The target was shikimate kinase from Alphaproteobacteria, an enzyme of the pathway that supplies aromatic amino acids. Its largely helical site ran from Ser60 through Arg72 on one side and from Leu126 through Arg151 on the other, and included a loop residue, Met25.

Target sequence: MGDDSGAQAASQVLGRRHLVLVGLMGAGKSAIGRRLADLLGRPFADSDTVVEAEAGQTISDIFARDGEDAFRHMEEAVLKRLLGGAPAVIATGGGAFLRPANRVHIKRSGLSVWLRAELDVLVGRLRRPATRPLLAGDSTRNALTTLMEKRYPVYAKADVVVVSEDVAHAVTVRRTLAAIAAVTA

Starting binder, a 66-residue miniprotein: MPEERFRKHLPVTEKVLKIILELYPGLTPEQRAIVDRMVERSVKSDAFSVIESMMELQLRDLLGED

Predicted complex (target, then binder):
């Protein structure tokens, strides 16, 4: 009855819709997304990874060479293509859901889940490895606080919110399946 | 002078600018050059996207160095 019956219930609610994960870096979108995809019997894609593979360069390089707008157009194109394919679990970059066009694409053919993490959870996940204190120090905490203040009101537009606590990913996966299964038509 | 460049290209609050300036010294010279171009590129770069990229550069660097 555990994860298998939760996955079956969630799969029934999802139908042909993609499962789209949104939220800040450190929220666990890829790790949790891969586990969800396995349980749902669906392919997994990370849209940022697809952008980098198709561009042959990192997102930072795209941004620095061609500007943010060029990256955001590539991001949107990749997202549209993934959403036009077989039902998948898609992890998105932290900025993807902030663009209204992307929210429209996701709404048409997917169910969005905001993996909402509290500050301490995000800090803990980004402190690895602890050999780089800047990522673990006040600068990281301040940066995350600022991103949360700006972005969380927009992430709240997701269809489902799942709070990620300082718990194992398996717990968050079960909560996500349960939350999806509870969505009414 | 990174502060002068950032003020010129990132019309953001002093709070947000301070955060960018706090993250900047933790980057390698190569990573700083990338960030400098991000800030200067196109009409306006979103300061929150710059913050996220700076954090991702540091994370990717840690993973790549083994």
């Amino acid at each position: 009855m555990g994860d298998d019956s939760g996955a079956q219930a969630a799969s029934q609610v999802l139908g042909r819709r993609h499962l789209v994960l949104v939220g800040l870096m450190g929220a666990g979108k890829s790790a949790i997304g891969r586990r969800l995809a396995d349980l749902l019997g669906r392919p997994f894609a990370d849209s940022d990874t697809v952008v980098e593979a198709e561009a042959g360069q990192t997102i930072s390089d795209i941004f620095a060479r061609d500007g943010e707008d060029a990256f955001r157009h590539m991001e949107e194109a990749v997202l549209k293509r993934l959403l036009g394919g077989a039902p998948a679990v898609i992890a998105t970059g932290g900025g993807a859901f902030l663009r209204p066009a992307n929210r429209v694409h996701i709404k048409r053919s997917g169910l969005s889940v905001w993996l909402r993490a509290e500050l301490d959870v995000l800090v803990g996940r980004l402190r690895r490895p602890a050999t780089r204190p800047l990522l673990a120090g006040d600068s990281t905490r301040n940066a995350l606080t600022t991103l949360m203040e700006k972005r969380y009101p927009v992430y709240a537009k997701a269809d489902v919110v799942v709070v990620s606590e300082d718990v194992a990913h398996a717990v968050t996966v079960r909560r996500t399946l349960a939350a999806i299964a509870a969505v009414t038509a | 002078m990174p502060e002068e460049r950032f003020r010129k290209h990132l019309p953001v609050t002093e709070k947000v600018l301070k955060i960018i300036l706090e993250l900047y010294p933790g980057l390698t010279p190569e990573q700083r050059a990338i960030v400098d171009r991000m800030v200067e590129r196109s009409v306006k770069s979103d300061a929150f996207s710059v913050i996220e990229s700076m954090m991702e550069l540091q994370l990717r660097d840690l993973l790549g160095e083994d």

All structures and changes in binding were computed, and none was checked by experiment. Each design was compared with the template, the best binder up to that point.

The first design combined Ile34→Lys and Asp61→Arg. In the binder's third helix, Ile34 had rested against target Ser60; in its fourth, Asp61 had formed a salt bridge with target Arg132. Incorporating both was predicted to boost affinity, and this became the template. Lys34 paired with the target's Asp61, while Arg61 found no stable partner. Binder Leu62 also shifted from target Pro129 to Thr131 and Leu134. The new charge pair and repacking may have outweighed the lost bridge.

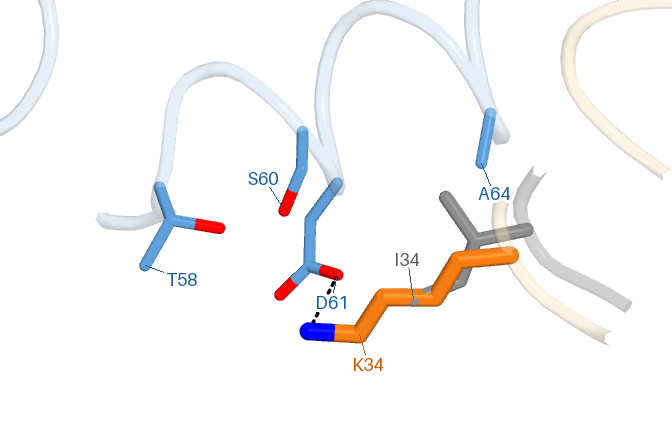
Ile34→Lys near target Ser60 and Asp61, with the old side chain gray, the new one orange and target residues blue. Dashes in these pictures mark polar contacts in a single prediction; the text counts only contacts that most of the models share.

Next came Arg41→Trp and Leu62→Met. Arg41, in the third helix, had lain against target Arg65 and hydrogen-bonded to its backbone, while Leu62 touched target Thr131 and Leu134. This binder was expected to bind far less avidly than the template. It could not be placed reliably, leaving open whether the bulky indole or the more flexible methionine was responsible.

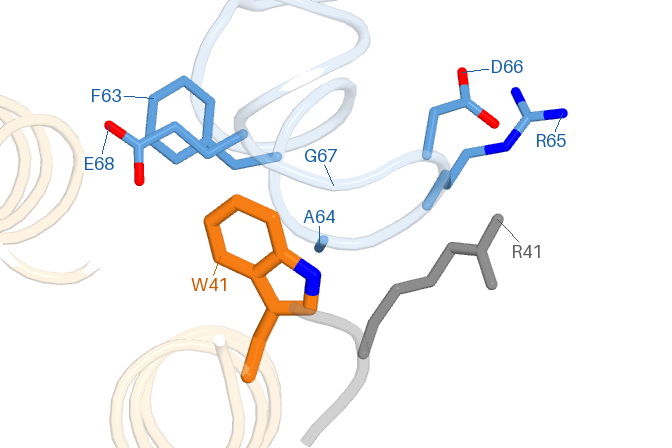
Arg41→Trp, overlaid on the template's pose, near target Ala64, Arg65 and Asp66.

Leu23→His and Glu52→Leu followed. Leu23, in the second helix, had contacted target Ser139 and Ala143; Glu52, in the fourth, had touched target Met25 and paired with Arg151. Should the binder carry both, the prediction ran, its affinity would fall sharply. No trustworthy complex emerged. Leucine cannot replace a carboxylate opposite arginine, and histidine may have been too polar for its patch.

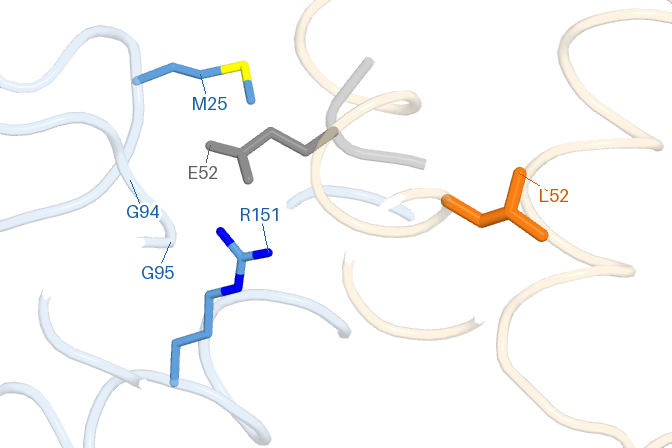
Glu52→Leu, overlaid on the template's pose, near target Met25 and Arg151.

Arg41→Asn and Ser42→Ala altered the end of the third helix and the following loop. The original residues had hydrogen-bonded to the backbones of target Arg65 and Glu68, respectively. Where both substitutions were made, computed affinity dropped steeply, and the binding arrangement was uncertain. Asparagine's shorter reach and alanine's missing hydroxyl could each have loosened this edge.

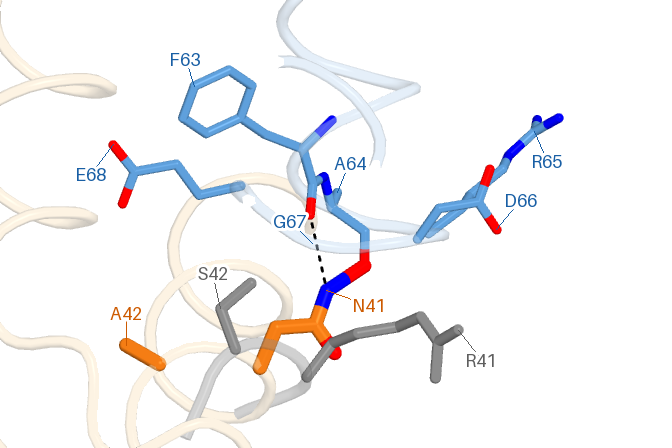
Arg41→Asn and Ser42→Ala beside target residues Phe63 through Glu68.

Another design joined Ser42→Ile, at that same link to target Glu68, with Leu59→Tyr, where the fourth helix had touched target Leu126. Incorporating them was predicted to reduce affinity greatly. Without a dependable structure, the missing hydroxyl and crowding by either larger side chain remained possible explanations.

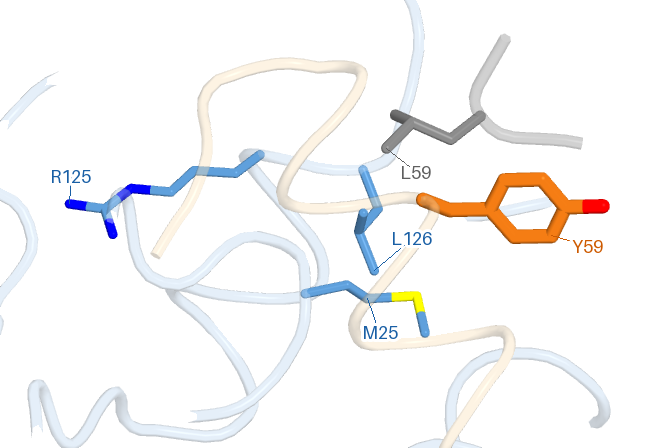
Leu59→Tyr, overlaid on the template's pose, near target Met25, Arg125 and Leu126.

Ile19→Val and Ser49→Thr came next. Ile19, in the second helix, had contacted target Asn142, Ala143 and Thr146; Ser49, in the fourth, had hydrogen-bonded to target Glu68 and Arg72. The binder with both was expected to bind more avidly, and replaced the template. Val19 gave up only Thr146. Thr49 kept both hydrogen bonds while packing against target Phe63 and Glu68, and binder Ser53 also reached Phe63. Threonine's extra methyl plausibly added packing without sacrificing the hydroxyl, although valine may have contributed.

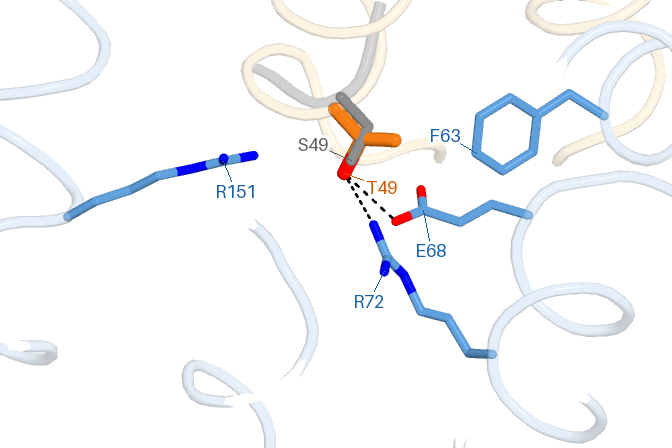
Ser49→Thr among target Phe63, Glu68 and Arg72.

Glu52→Lys reversed the charge facing target Arg151, and was accompanied by Leu63→Tyr at a fourth-helix position with no persistent target contact. Should the binder carry this pair, its affinity was forecast to fall substantially. The modelled placement was unreliable, but replacing a salt bridge with two neighboring positive charges was a likely cause.

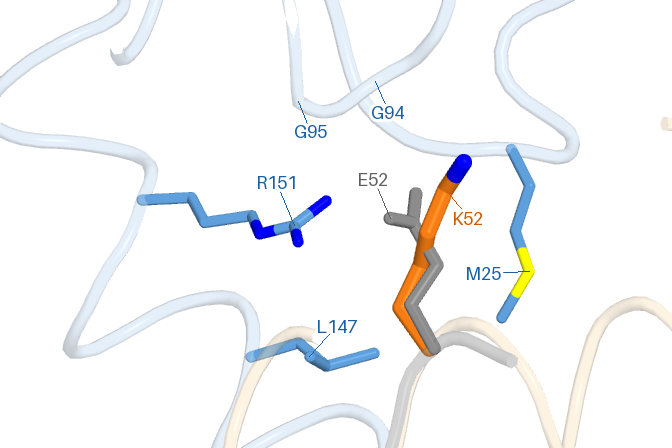
Glu52→Lys near target Met25, Leu147 and Arg151.

Ser42→Phe and Asp46→Ser both lay in the binder's loop. Ser42 had bonded to the backbone of target Glu68, while Asp46 had used its own backbone to bond to that residue, despite their like charges. Where these were made, predicted affinity fell heavily, with no credible complex to inspect. Any relief of repulsion was perhaps outweighed by losing the hydroxyl at 42 or disturbing the loop.

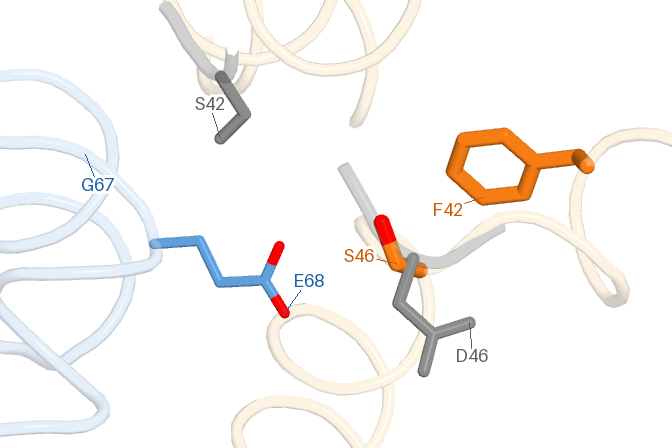
Ser42→Phe and Asp46→Ser beside target Gly67 and Glu68.

Glu56→Pro and Arg60→Met changed the fourth helix, where Glu56 had leaned on target Met25 and Arg60 had paired with the target's own Glu52. Incorporating them was predicted to weaken binding severely, and the binder's position was unresolved. Proline tends to break helices, and methionine cannot form a salt bridge, so either could have been costly.

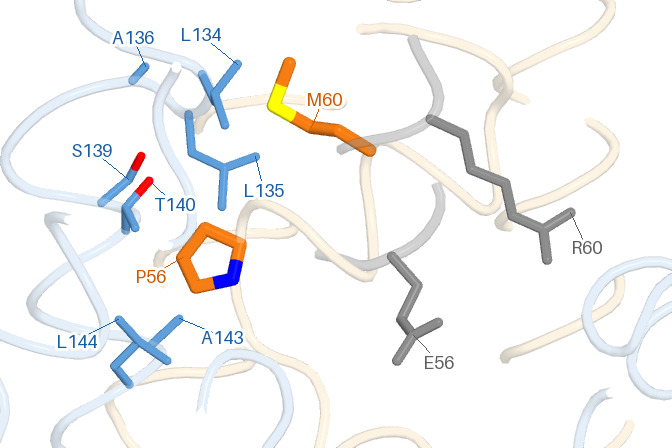
Glu56→Pro and Arg60→Met, overlaid on the template's pose, near target Leu135, Thr140 and Leu144.

Glu52→His was then combined with Gln58→Asn in the same helix. The old residues had bridged to target Arg151 and touched target Leu135, respectively. This binder was expected to bind much less avidly than the template. His52 lay against target Met25 and Arg151 without a salt bridge, and Asn58 bonded to the backbone of target Leu134. Packing elsewhere was both gained and lost. The new contacts apparently could not compensate for the missing charge pair.

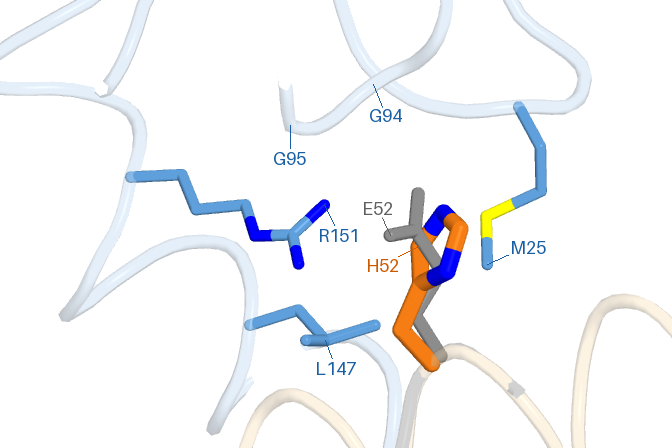
Glu52→His near target Met25, Leu147 and Arg151.

The next pair was Glu22→Gln and Asp46→Val. Glu22, in the second helix, had hydrogen-bonded to target Asn142, and Asp46 had made its backbone bond to target Glu68. Should the binder carry both, its modelled affinity would fall markedly. Gln22 retained the Asn142 bond and touched target Ser139. Val46 packed against Glu68 but lost the backbone bond, and binder Ser53 left target Phe63. That bond may have mattered more than the repulsion removed.

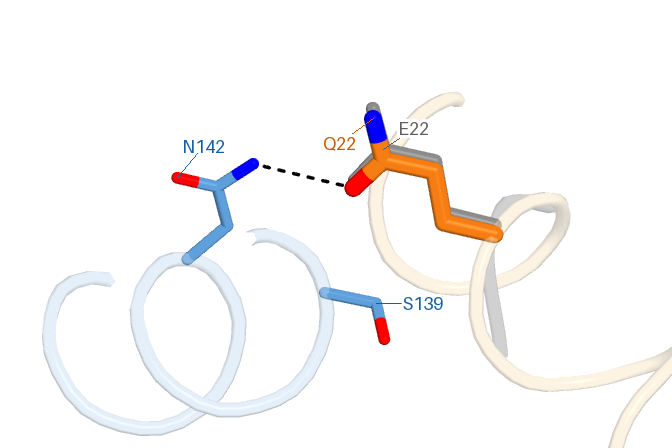
Glu22→Gln beside target Ser139 and Asn142.

Asp46→Glu lengthened the acid beside target Glu68, while Phe48→Asn replaced a fourth-helix ring that had rested on target Thr146, Leu147 and Lys150. Where both were made, computed affinity declined drastically, and no convincing arrangement was found. Small, polar asparagine probably could not cover the ring's surface, though glutamate may also have unsettled the loop.

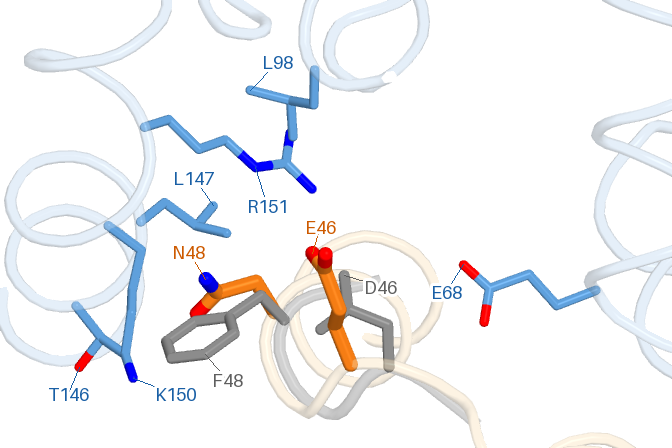
Asp46→Glu and Phe48→Asn with target Glu68, Thr146, Leu147 and Lys150.

Lys15→Asn and Glu22→His changed the second helix, removing residues that had formed a salt bridge with target Glu149 and a hydrogen bond with target Asn142. Incorporating them was predicted to reduce affinity considerably. Asn15 made no lasting contact, while His22 switched its bond to target Ser139, and binder Leu59 touched target Leu126. Losing both original polar links probably loosened this helix.

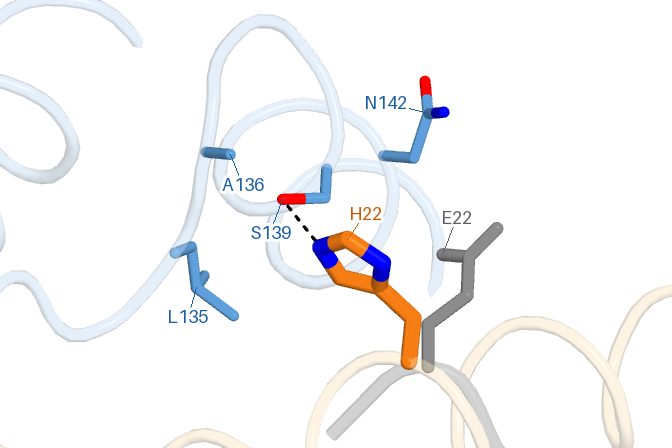
Glu22→His near target Ser139 and Asn142.

Met38→Ala came with Ser45→Met. Met38, in the third helix, had contacted target Phe63, whereas Ser45, in the loop, had only grazed target Glu68. The binder with both was expected to bind more avidly, and became the template. Ala38 still touched Phe63, and Met45 packed against Phe63 and Glu68, although binder Arg41 lost its bond to the target's Arg65 backbone. Shrinking one side chain may have made room for the other to cover the ring.

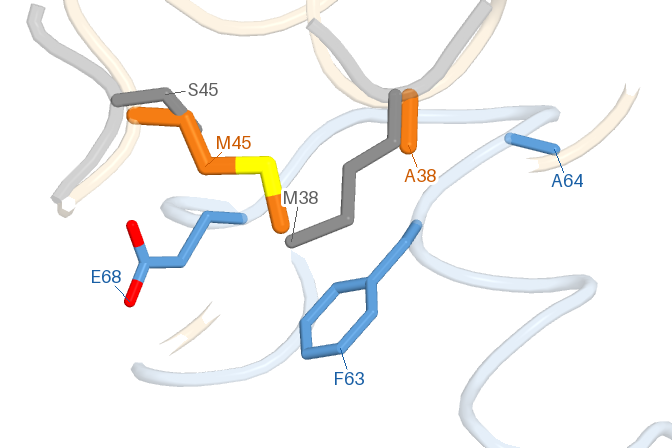
Met38→Ala and Ser45→Met around target Phe63, Ala64 and Glu68.

Glu52→Asp shortened the acid paired with target Arg151, and Leu63→Arg replaced a leucine that by now touched target Thr131. Should the binder carry these, its affinity was predicted to hold roughly steady, so the template was retained. Asp52 preserved the salt bridge. Arg63 had no stable partner, and binder Leu62 lost target Thr131 and Leu134. Alongside the leucine, lysine and histidine variants, this suggested that negative charge mattered more than length at 52.

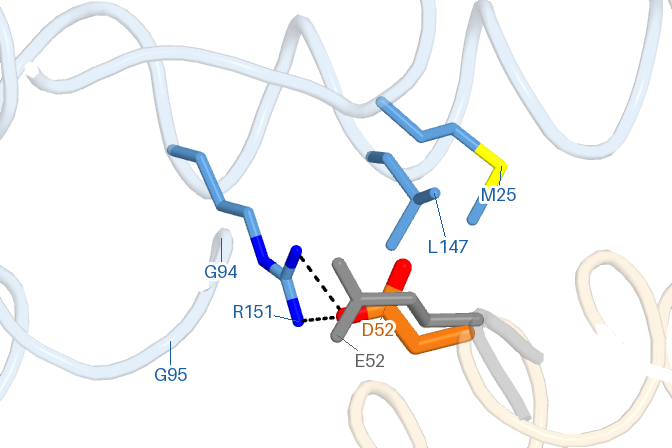
Glu52→Asp near target Met25, Leu147 and Arg151.

The best design carried Ile19→Val, Ile34→Lys, Met38→Ala, Ser45→Met, Ser49→Thr and Asp61→Arg. It had a confidently modelled interface and was predicted to bind far better than the starting binder.

Final sequence: MPEERFRKHLPVTEKVLKVILELYPGLTPEQRAKVDRAVERSVKMDAFTVIESMMELQLRRLLGED

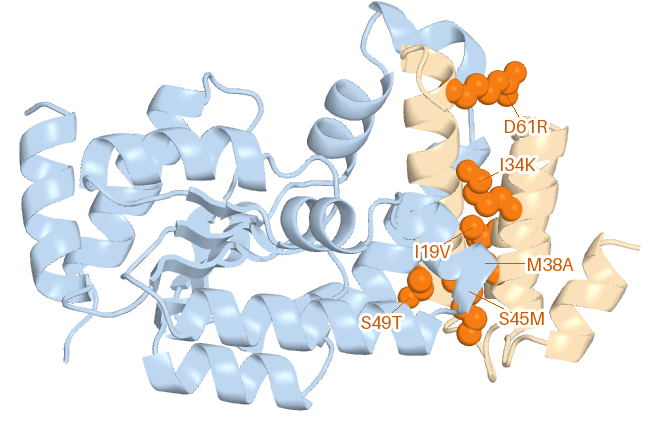
The final complex, with the target pale blue, the binder pale orange and side chains differing from the start as orange spheres.

For this target, the predictions favored complementary charges: an acid at binder position 52 facing Arg151, and bases at 15, 34 and 60 facing target Glu149, Asp61 and Glu52. They favored nonpolar cover for target Phe63, supplied by a small residue at 38, methionine at 45 and threonine at 49, whose hydroxyl also engaged target Glu68 and Arg72. Binder Val19, Leu23, Phe48, Ile51 and Met55 covered the target surface around Ala143 and Leu147, while Glu22, Ser42 and Asp46 provided hydrogen bonds.

The predictions disfavored neutral or positive residues at 52, replacing Ser42 or Asp46, and probably proline within the fourth helix or a small polar residue at 48. Replacements of Glu22 and Arg41 also appeared only in designs predicted to be weaker. Because substitutions always came in pairs, each of these preferences remained an inference.